The binder covers a patch of 7,8-dihydroneopterin aldolase from Bacteroidales made of one face of a helix, the loop after it, and neighbouring strands that include both ends of the chain shown. The binder is a 122-residue nanobody, numbered sequentially along its chain. All structures and binding effects here are computed, and experiments would be needed to confirm them.

Target sequence: MKTIEIALSDLHFHARHGVFKQENIVGNEFIVALNVRIPFTDGIDDDDLDATISYADLYDIIADEMKRPRKLLETVANDICLRICGKWPQILSGEITICKSTPPIPGITGSASVRLFF

Starting nanobody: EVQLQASGGGFVQPGGSLRLSCAASGSTFGILFIGWFRQAPGKEREFVSAINIIGGPYSYYADSVKGRFTISRDNSKNTVYLQMNSLRAEDTATYYCAPVDAEEETAANGYWGQGTQVTVSS

A model of the two together, with the target as the first chain:
């Protein structure tokens, strides 16, 4: 079938996710990306706003879940997935990436990320 | 890990009806769609229908069954149903339920349970 991908890239958040208490107090910088796929319908041919998903509505859900500290980034990704798929059941598939920019691992010079495919 | 069990098949005359059930047990983590596939002897397995199991129901159908088959779900029983009406001889197949990759119309993760036989004959 013909589909549309809707994506948000390079979303920056300061958030307190992590298993260490210092992370929950000081926080970290996170980079989040989301893409979802929906069917291309006749409403899109007709320039109908209801035939698509608002980028702003997707962002609001992500931002809200980033405000609630969790131990696991997998939990954050799954909570976002359940909320967006619950609100837009026409979502066929998607991908959420949550990247911790400076993970508290001695000697690390890069980042750590979790990616949920749905 | 999810386990899906198809049931409700049988023999029916052309024009008749059957209702298939797909009972889910175990974890549905990461599954957006559950649906039905069928395979007639000597033919490839083909997509029949799928339904979203997360939010409000969103369903779709292969062109060959549109208007005759209705997919539904009962989340309180973790069960997906396929109501098959106006059955034809060409609907004769083993029917399988599986997690569905909705965009590709294929079984997600390659998992196939046992099917249930539907036979439409005079």
């Amino acid at each position: 079938m013909k589909t549309i991908e809707i994506a948000l890239s390079d979303l920056h958040f300061h958030a307190r996710h992590g298993v260490f208490k210092q992370e929950n107090i000081v926080g970290n910088e996170f980079i989040v990306a989301l893409n979802v796929r929906i069917p291309f319908t006749d409403g899109i041919d007709d320039d109908d706003l209801d035939a698509t998903i608002s980028y702003a509505d997707l962002y609001d859900i992500i931002a809200d879940e980033m405000k609630r500290p969790r131990k696991l980034l997998e939990t954050v990704a799954n909570d976002i997935c359940l909320r967006i798929c619950g609100k837009w059941p026409q979502i066929l598939s998607g991908e959420i990436t949550i990247c911790k920019s400076t993970p508290p691992i001695p000697g690390i010079t890069g980042s750590a990320s979790v990616r949920l495919f749905f | 890990e999810v386990q899906l069990q198809a049931s409700g098949g049988g023999f029916v005359q052309p024009g008749g009806s059957l209702r298939l059930s797909c009972a889910a047990s175990g974890s549905t983590f990461g599954i957006l769609f559950i649906g039905w596939f069928r395979q007639a002897p000597g033919k490839e397995r083909e997509f029949v229908s799928a339904i979203n199991i997360i939010g409000g129901p969103y369903s779709y159908y292969a062109d060959s069954v549109k208007g005759r088959f209705t997919i539904s779900r009962d989340n309180s029983k973790n069960t997906v149903y396929l109501q098959m009406n106006s059955l034809r001889a060409e609907d004769t197949a083993t029917y399988y339920c599986a997690p569905v990759d909705a965009e590709e119309e294929t079984a997600a993760n390659g998992y196939w349970g046992q099917g249930t036989q539907v036979t439409v004959s005079s």

At the start, the nanobody's F29, L32 and I54 rest on the target's helix at N78 and C85, while N52 and Y58 meet the loop around the target's P89. Its F33 and A102 flank the target's L92, and its E103 forms a salt bridge with the target's R37. Each round makes substitutions in the nanobody's parent sequence, the best design so far.

Let's talk about G55V+Y58W+E103L. It is predicted to hurt binding badly. In the parent, G55 in CDR2 grazes the target's C85 and G86, and Y58 lies against its P39, P89 and Q90. The variant has no reliable pose, so added CDR2 bulk and the removal of E103's charge are both suspects.

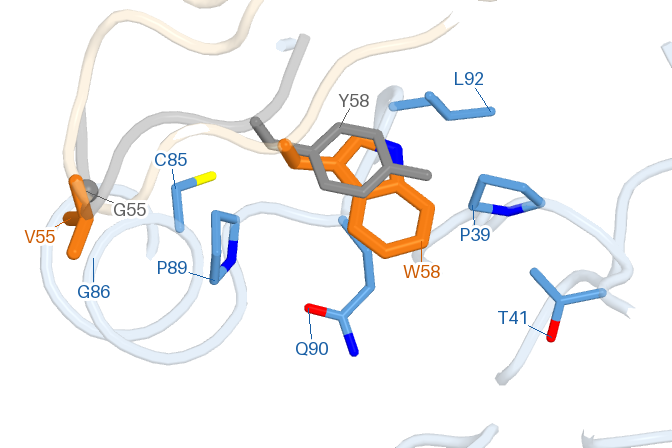
Y58W and G55V near the target's C85, G86, P89 and Q90, with old side chains gray, new ones orange and target residues blue. Only one of the repeated predictions is pictured each time, with dashes for its possible hydrogen bonds; the text follows the consensus of the predictions, so the two can differ.

Status of F33Y+E105M: predicted affinity falls below the parent's. F33 in CDR1 touches the target's L92, whereas E105 in CDR3 only brushes its M1. Tyrosine's hydroxyl may fit poorly beside the leucine, but no dependable pose shows this.

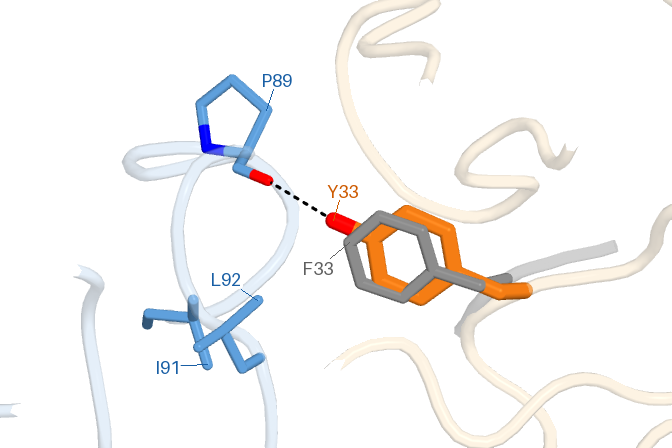
F33Y beside the target's P89, I91 and L92.

Here's my read on G55L+Y58D: probably a large loss in predicted affinity. Leucine adds bulk near the target's helix, and aspartate puts a charge where a ring covered the target's P89. Either could explain why the complex cannot be placed with confidence.

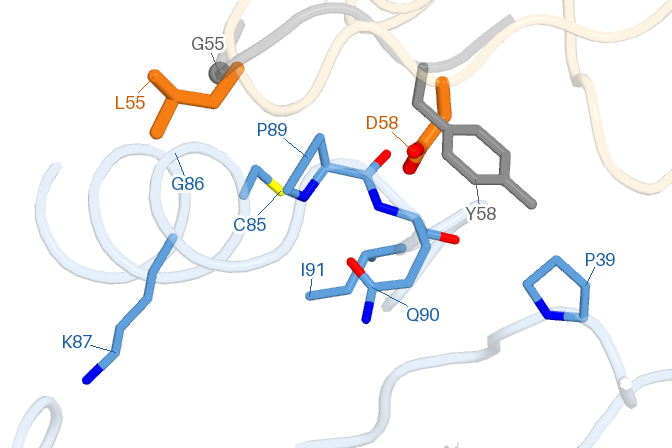
G55L and Y58D overlaid on the parent's pose, near the target's C85, G86 and P89.

Should N52R+G56H be made, recognition of the target is expected to deteriorate sharply. N52 in CDR2 hydrogen-bonds to the backbone of the target's P89, and G56 skims its G86 and P89. The new pose is uncertain, but two larger side chains may crowd this loop.

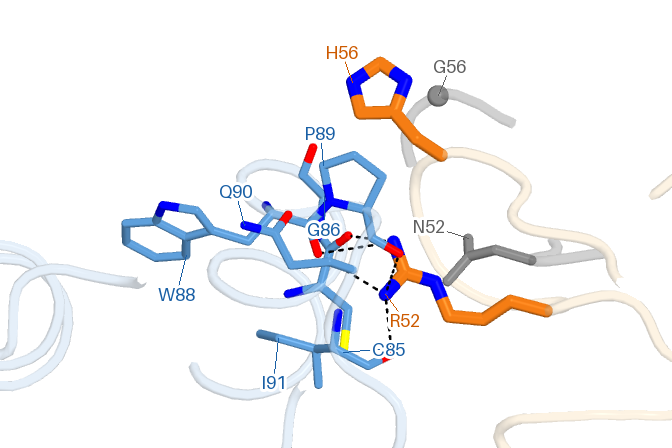
N52R and G56H by the target's G86, P89 and Q90.

Let's talk about F29L+G55L. Modelled binding suffers greatly, and no firm pose emerges. Leucine replaces the CDR1 ring that lay on the target's N78. This is another setback involving G55, which hints that a side chain is unwelcome there.

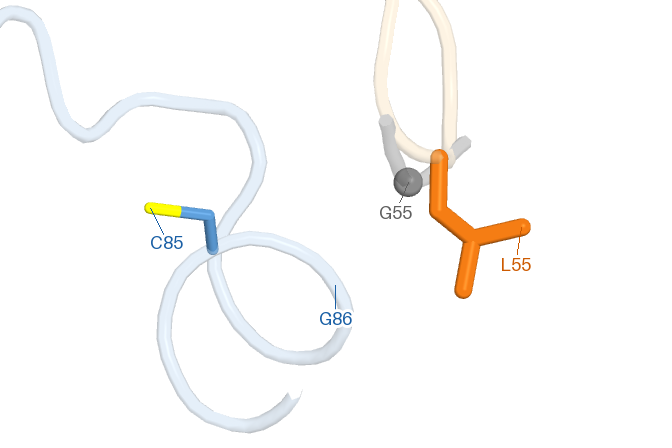
G55L next to the target's C85 and G86.

Status of F29A+F33H: predicted affinity is greatly improved, and this becomes the parent sequence. A29 gives up steady contact with the target's N78, while H33 keeps a smaller, more polar ring on its L92. The framework residue Y60 now reaches that leucine too, although A102 eases away from it and N52 loses its hydrogen bond. These contacts do not readily explain the gain, and neither substitution can be credited alone.

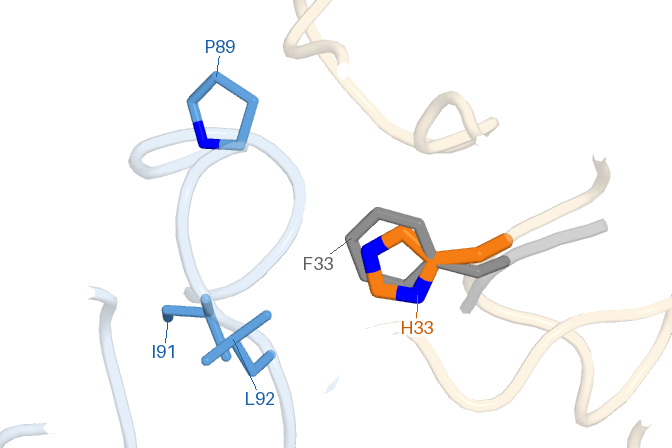
F33H beside the target's P89, I91 and L92.

Here's my read on N52D+G56M: probably a steep drop in computed affinity. N52 still sits against the target's P89, where aspartate's charge may go unsatisfied, and methionine adds a long chain at G56. With no trustworthy pose, both explanations are tentative.

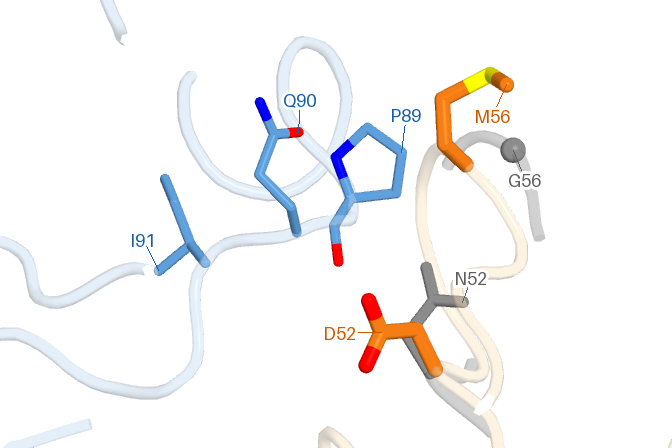
G56M and N52D overlaid on the parent's pose, near the target's P89, Q90 and I91.

Should G55S+G56K+E103R be made, predicted recognition deteriorates severely. The parent's E103 hydrogen-bonds to the target's T3 and pairs with its R37, so arginine would set like charges together. Both CDR2 glycines also go, and the unresolved pose leaves the blame shared.

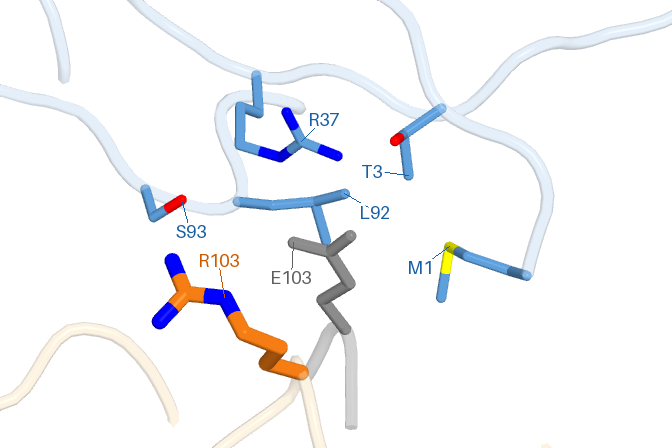
E103R overlaid on the parent's pose, near the target's T3 and R37.

Let's talk about I54F+Y58V. It is predicted to weaken binding. In CDR2, F54 keeps isoleucine's contact with the target's C85 and extends to its L82. V58 stays on the target's P89 but lets go of Q90. The ring's wider reach does not bring the pair a net benefit.

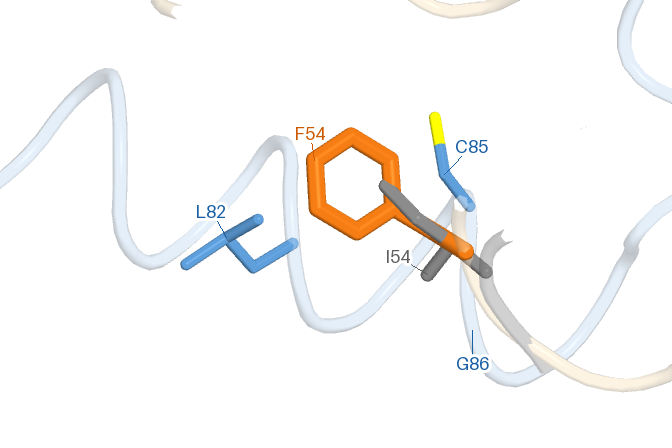
I54F against the target's L82, C85 and G86.

Status of L32W+G56W+A102M: modelled affinity is much diminished. L32 in CDR1 nestles against the target's C85 and F118, a nonpolar spot that tryptophan may overfill. G56 and A102, both in faint contact, also grow considerably, and no convincing pose separates the effects.

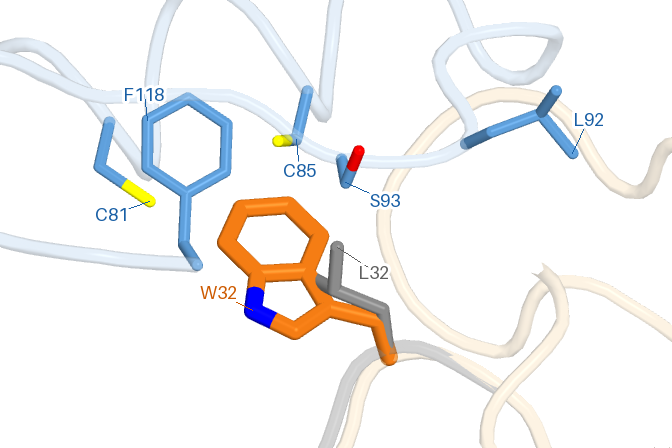
L32W overlaid on the parent's pose, near the target's C81, C85 and F118.

Here's my read on N52Q+G55E+E103R: probably a major loss in predicted affinity. The side chain beside the target's P89 lengthens, a charge arrives near its G86, and the acidic partner of its R37 turns basic. The pose is undetermined, though charge repulsion is again plausible.

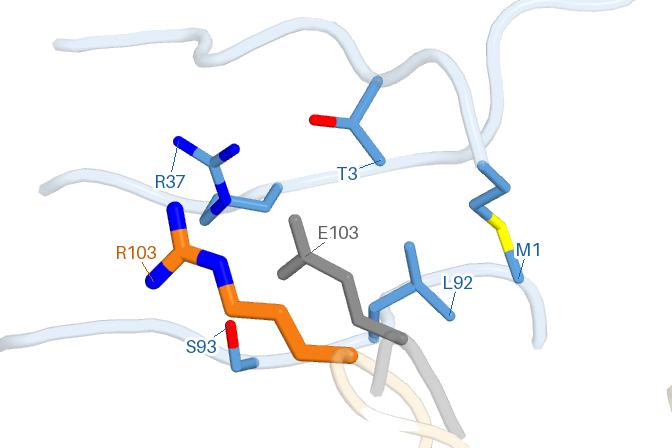
E103R overlaid on the parent's pose, with the target's M1, T3 and R37.

Should G55H+G56Y+A102M be made, recognition is expected to become far poorer, with no settled pose. Methionine enlarges a residue near the target's M1 and L92, and rings replace both glycines near its G86. Glycine allows close approach and unusual backbone angles, either of which CDR2 may need.

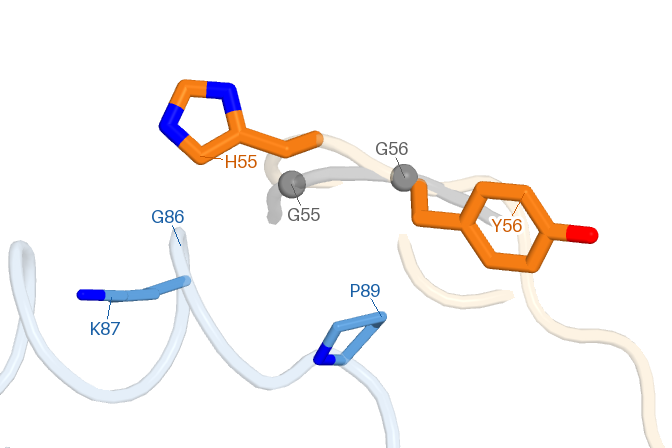
G56Y and G55H near the target's G86, K87 and P89.

Let's talk about G56I+Y58T. It does heavy damage to predicted binding. Two branched side chains replace a glycine and a tyrosine facing the target's P89, and the complex cannot be modelled reliably. The result fits the earlier G56 setbacks, although threonine may contribute.

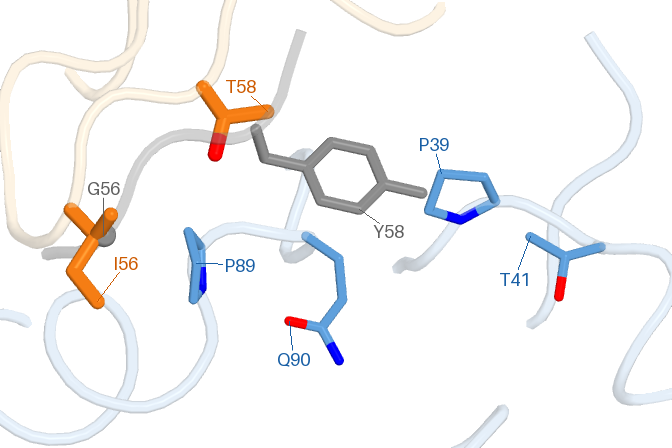
Y58T and G56I near the target's P39, P89 and Q90.

Status of A29V+A102I+E104K: computed affinity improves, and all three substitutions enter the parent sequence. V29 restores contact with the target's N78, and I102 sits firmly on its L92, which alanine only grazed. Position 104 has no steady contact before or after. I54 gains the target's L82, while Y60 leaves its M1. Closer packing by the two aliphatic side chains is a reasonable explanation, but none of the substitutions is tested alone.

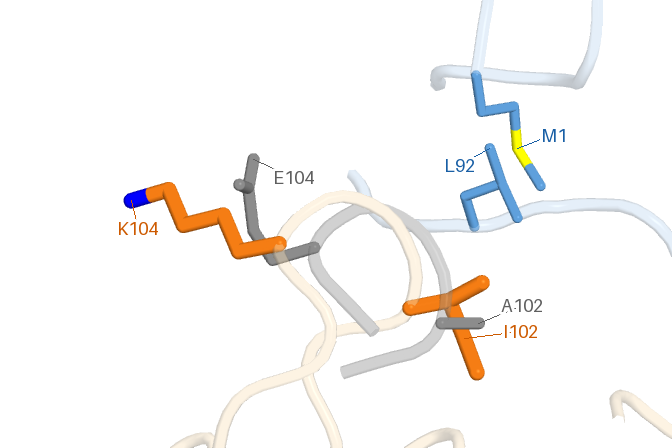
A102I and E104K with the target's M1 and L92.

Here's my read on H33V+Y58S: probably a large fall in modelled affinity. Small side chains replace the rings covering the target's L92 and P89. That may leave too little contact, though there is no credible pose to check.

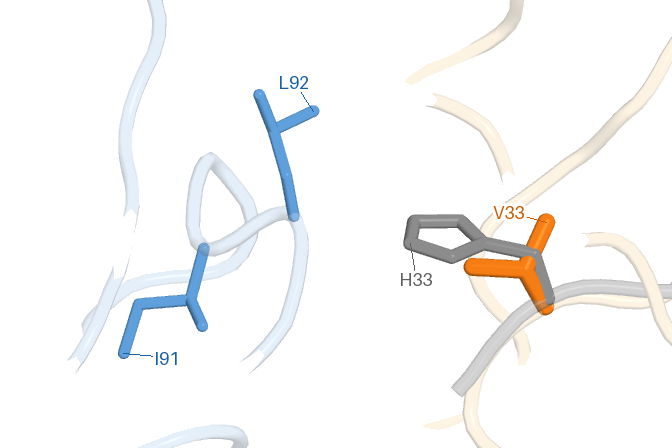
H33V overlaid on the parent's pose, beside the target's I91 and L92.

Should H33V+I102W be made, predicted recognition deteriorates drastically. Both parent residues touch the target's L92, and shrinking one while enlarging the other yields no clear pose. H33V is common to this round and the previous one, suggesting that the histidine matters.

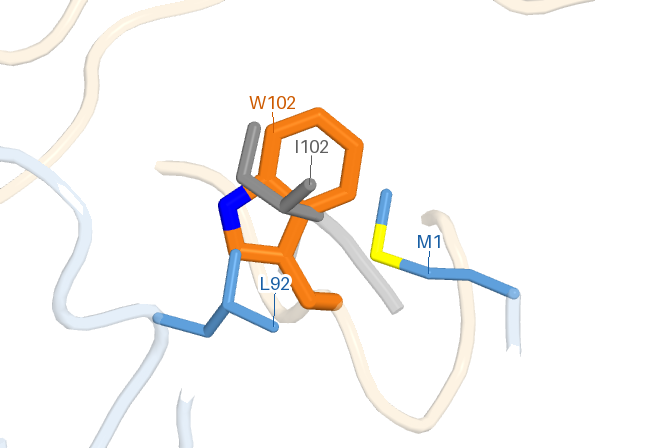
I102W overlaid on the parent's pose, near the target's M1 and L92.

Let's talk about V29L. It hurts predicted binding. Leucine touches the target's N78 just as valine does, so the contacts do not explain the loss. Valine's more compact shape may suit this edge of the helix.

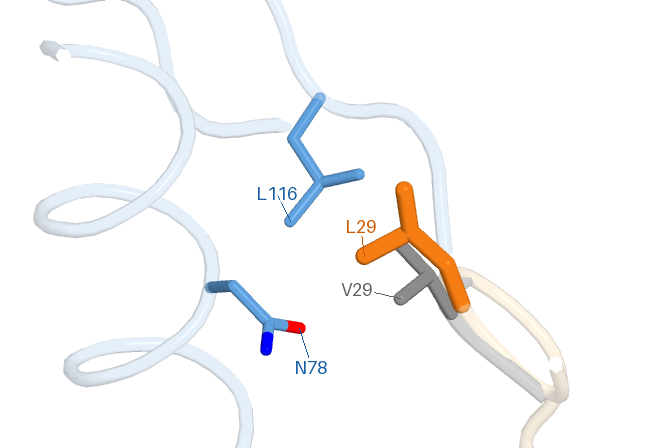
V29L near the target's N78 and L116.

Status of Y58V: predicted affinity rises, and the substitution joins the parent sequence. Valine keeps the target's P89 and releases its Q90, while L32 gains contact with its I91. A small nonpolar group against the proline may let the nanobody seat better. This also points to I54F as the liability in I54F+Y58V, although the parent was different then.

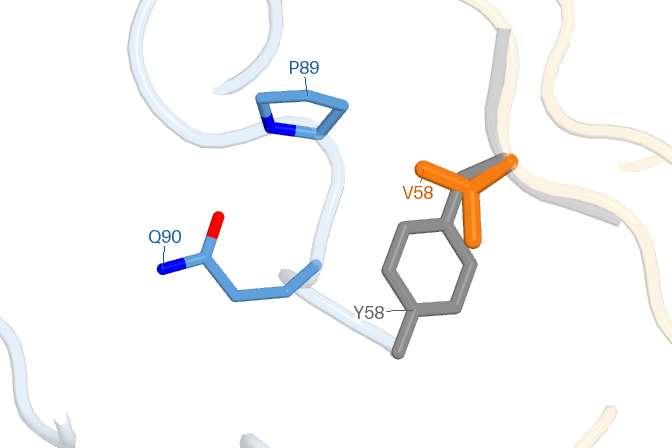
Y58V beside the target's P89 and Q90.

Here's my read on V29L+I54V: probably a loss in computed affinity. L29 touches the target's L116 as well as N78, and V54 retains its L82 and C85, but L32 loses the target's I91. Since V29L was already unfavorable alone, the effect of I54V is unclear. The parent is retained.

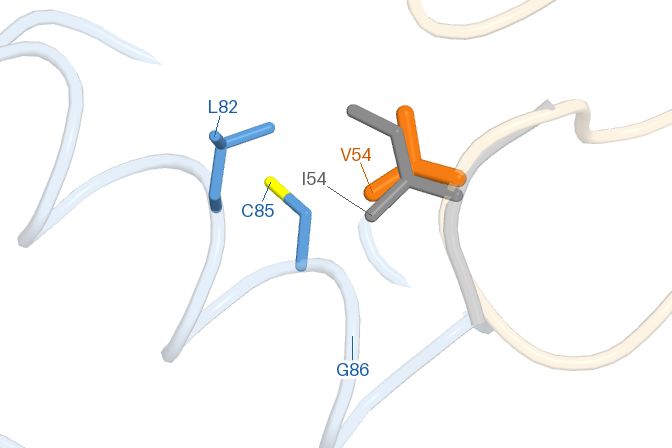
I54V against the target's L82, C85 and G86.

The best design is the starting nanobody with F29V+F33H+Y58V+A102I+E104K. It has a confidently modelled interface and is predicted to bind far better than the start.

Final nanobody: EVQLQASGGGFVQPGGSLRLSCAASGSTVGILHIGWFRQAPGKEREFVSAINIIGGPVSYYADSVKGRFTISRDNSKNTVYLQMNSLRAEDTATYYCAPVDIEKETAANGYWGQGTQVTVSS

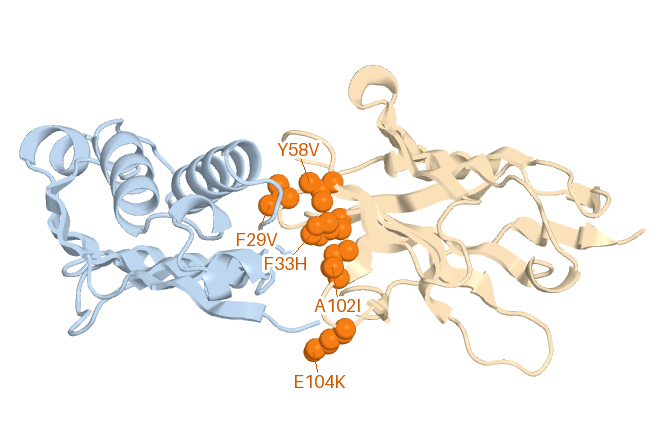
The final complex, with the target pale blue, the nanobody pale orange and side chains that differ from the start as orange spheres.

The predictions favor moderately sized, mostly nonpolar side chains across this surface. Along the helix, the nanobody's V29 meets the target's N78, its I54 covers L82 and C85, and its L32 lies against C85, I91 and F118. The target's P89 is better served by valine than tyrosine at nanobody position 58. The target's L92 is surrounded by the nanobody's H33, Y60 and I102, the last also reaching the target's M1. An acidic residue at nanobody position 103 complements the target's T3 and R37.

The predictions argue against leucine at nanobody position 29. They also disfavor replacing G55, G56, N52 or E103, putting valine at 33, or adding large aromatics at 32, 54 or 102, though these lessons come only from combined substitutions. The most consistent of them is to keep both CDR2 glycines where the nanobody passes the end of the target's helix.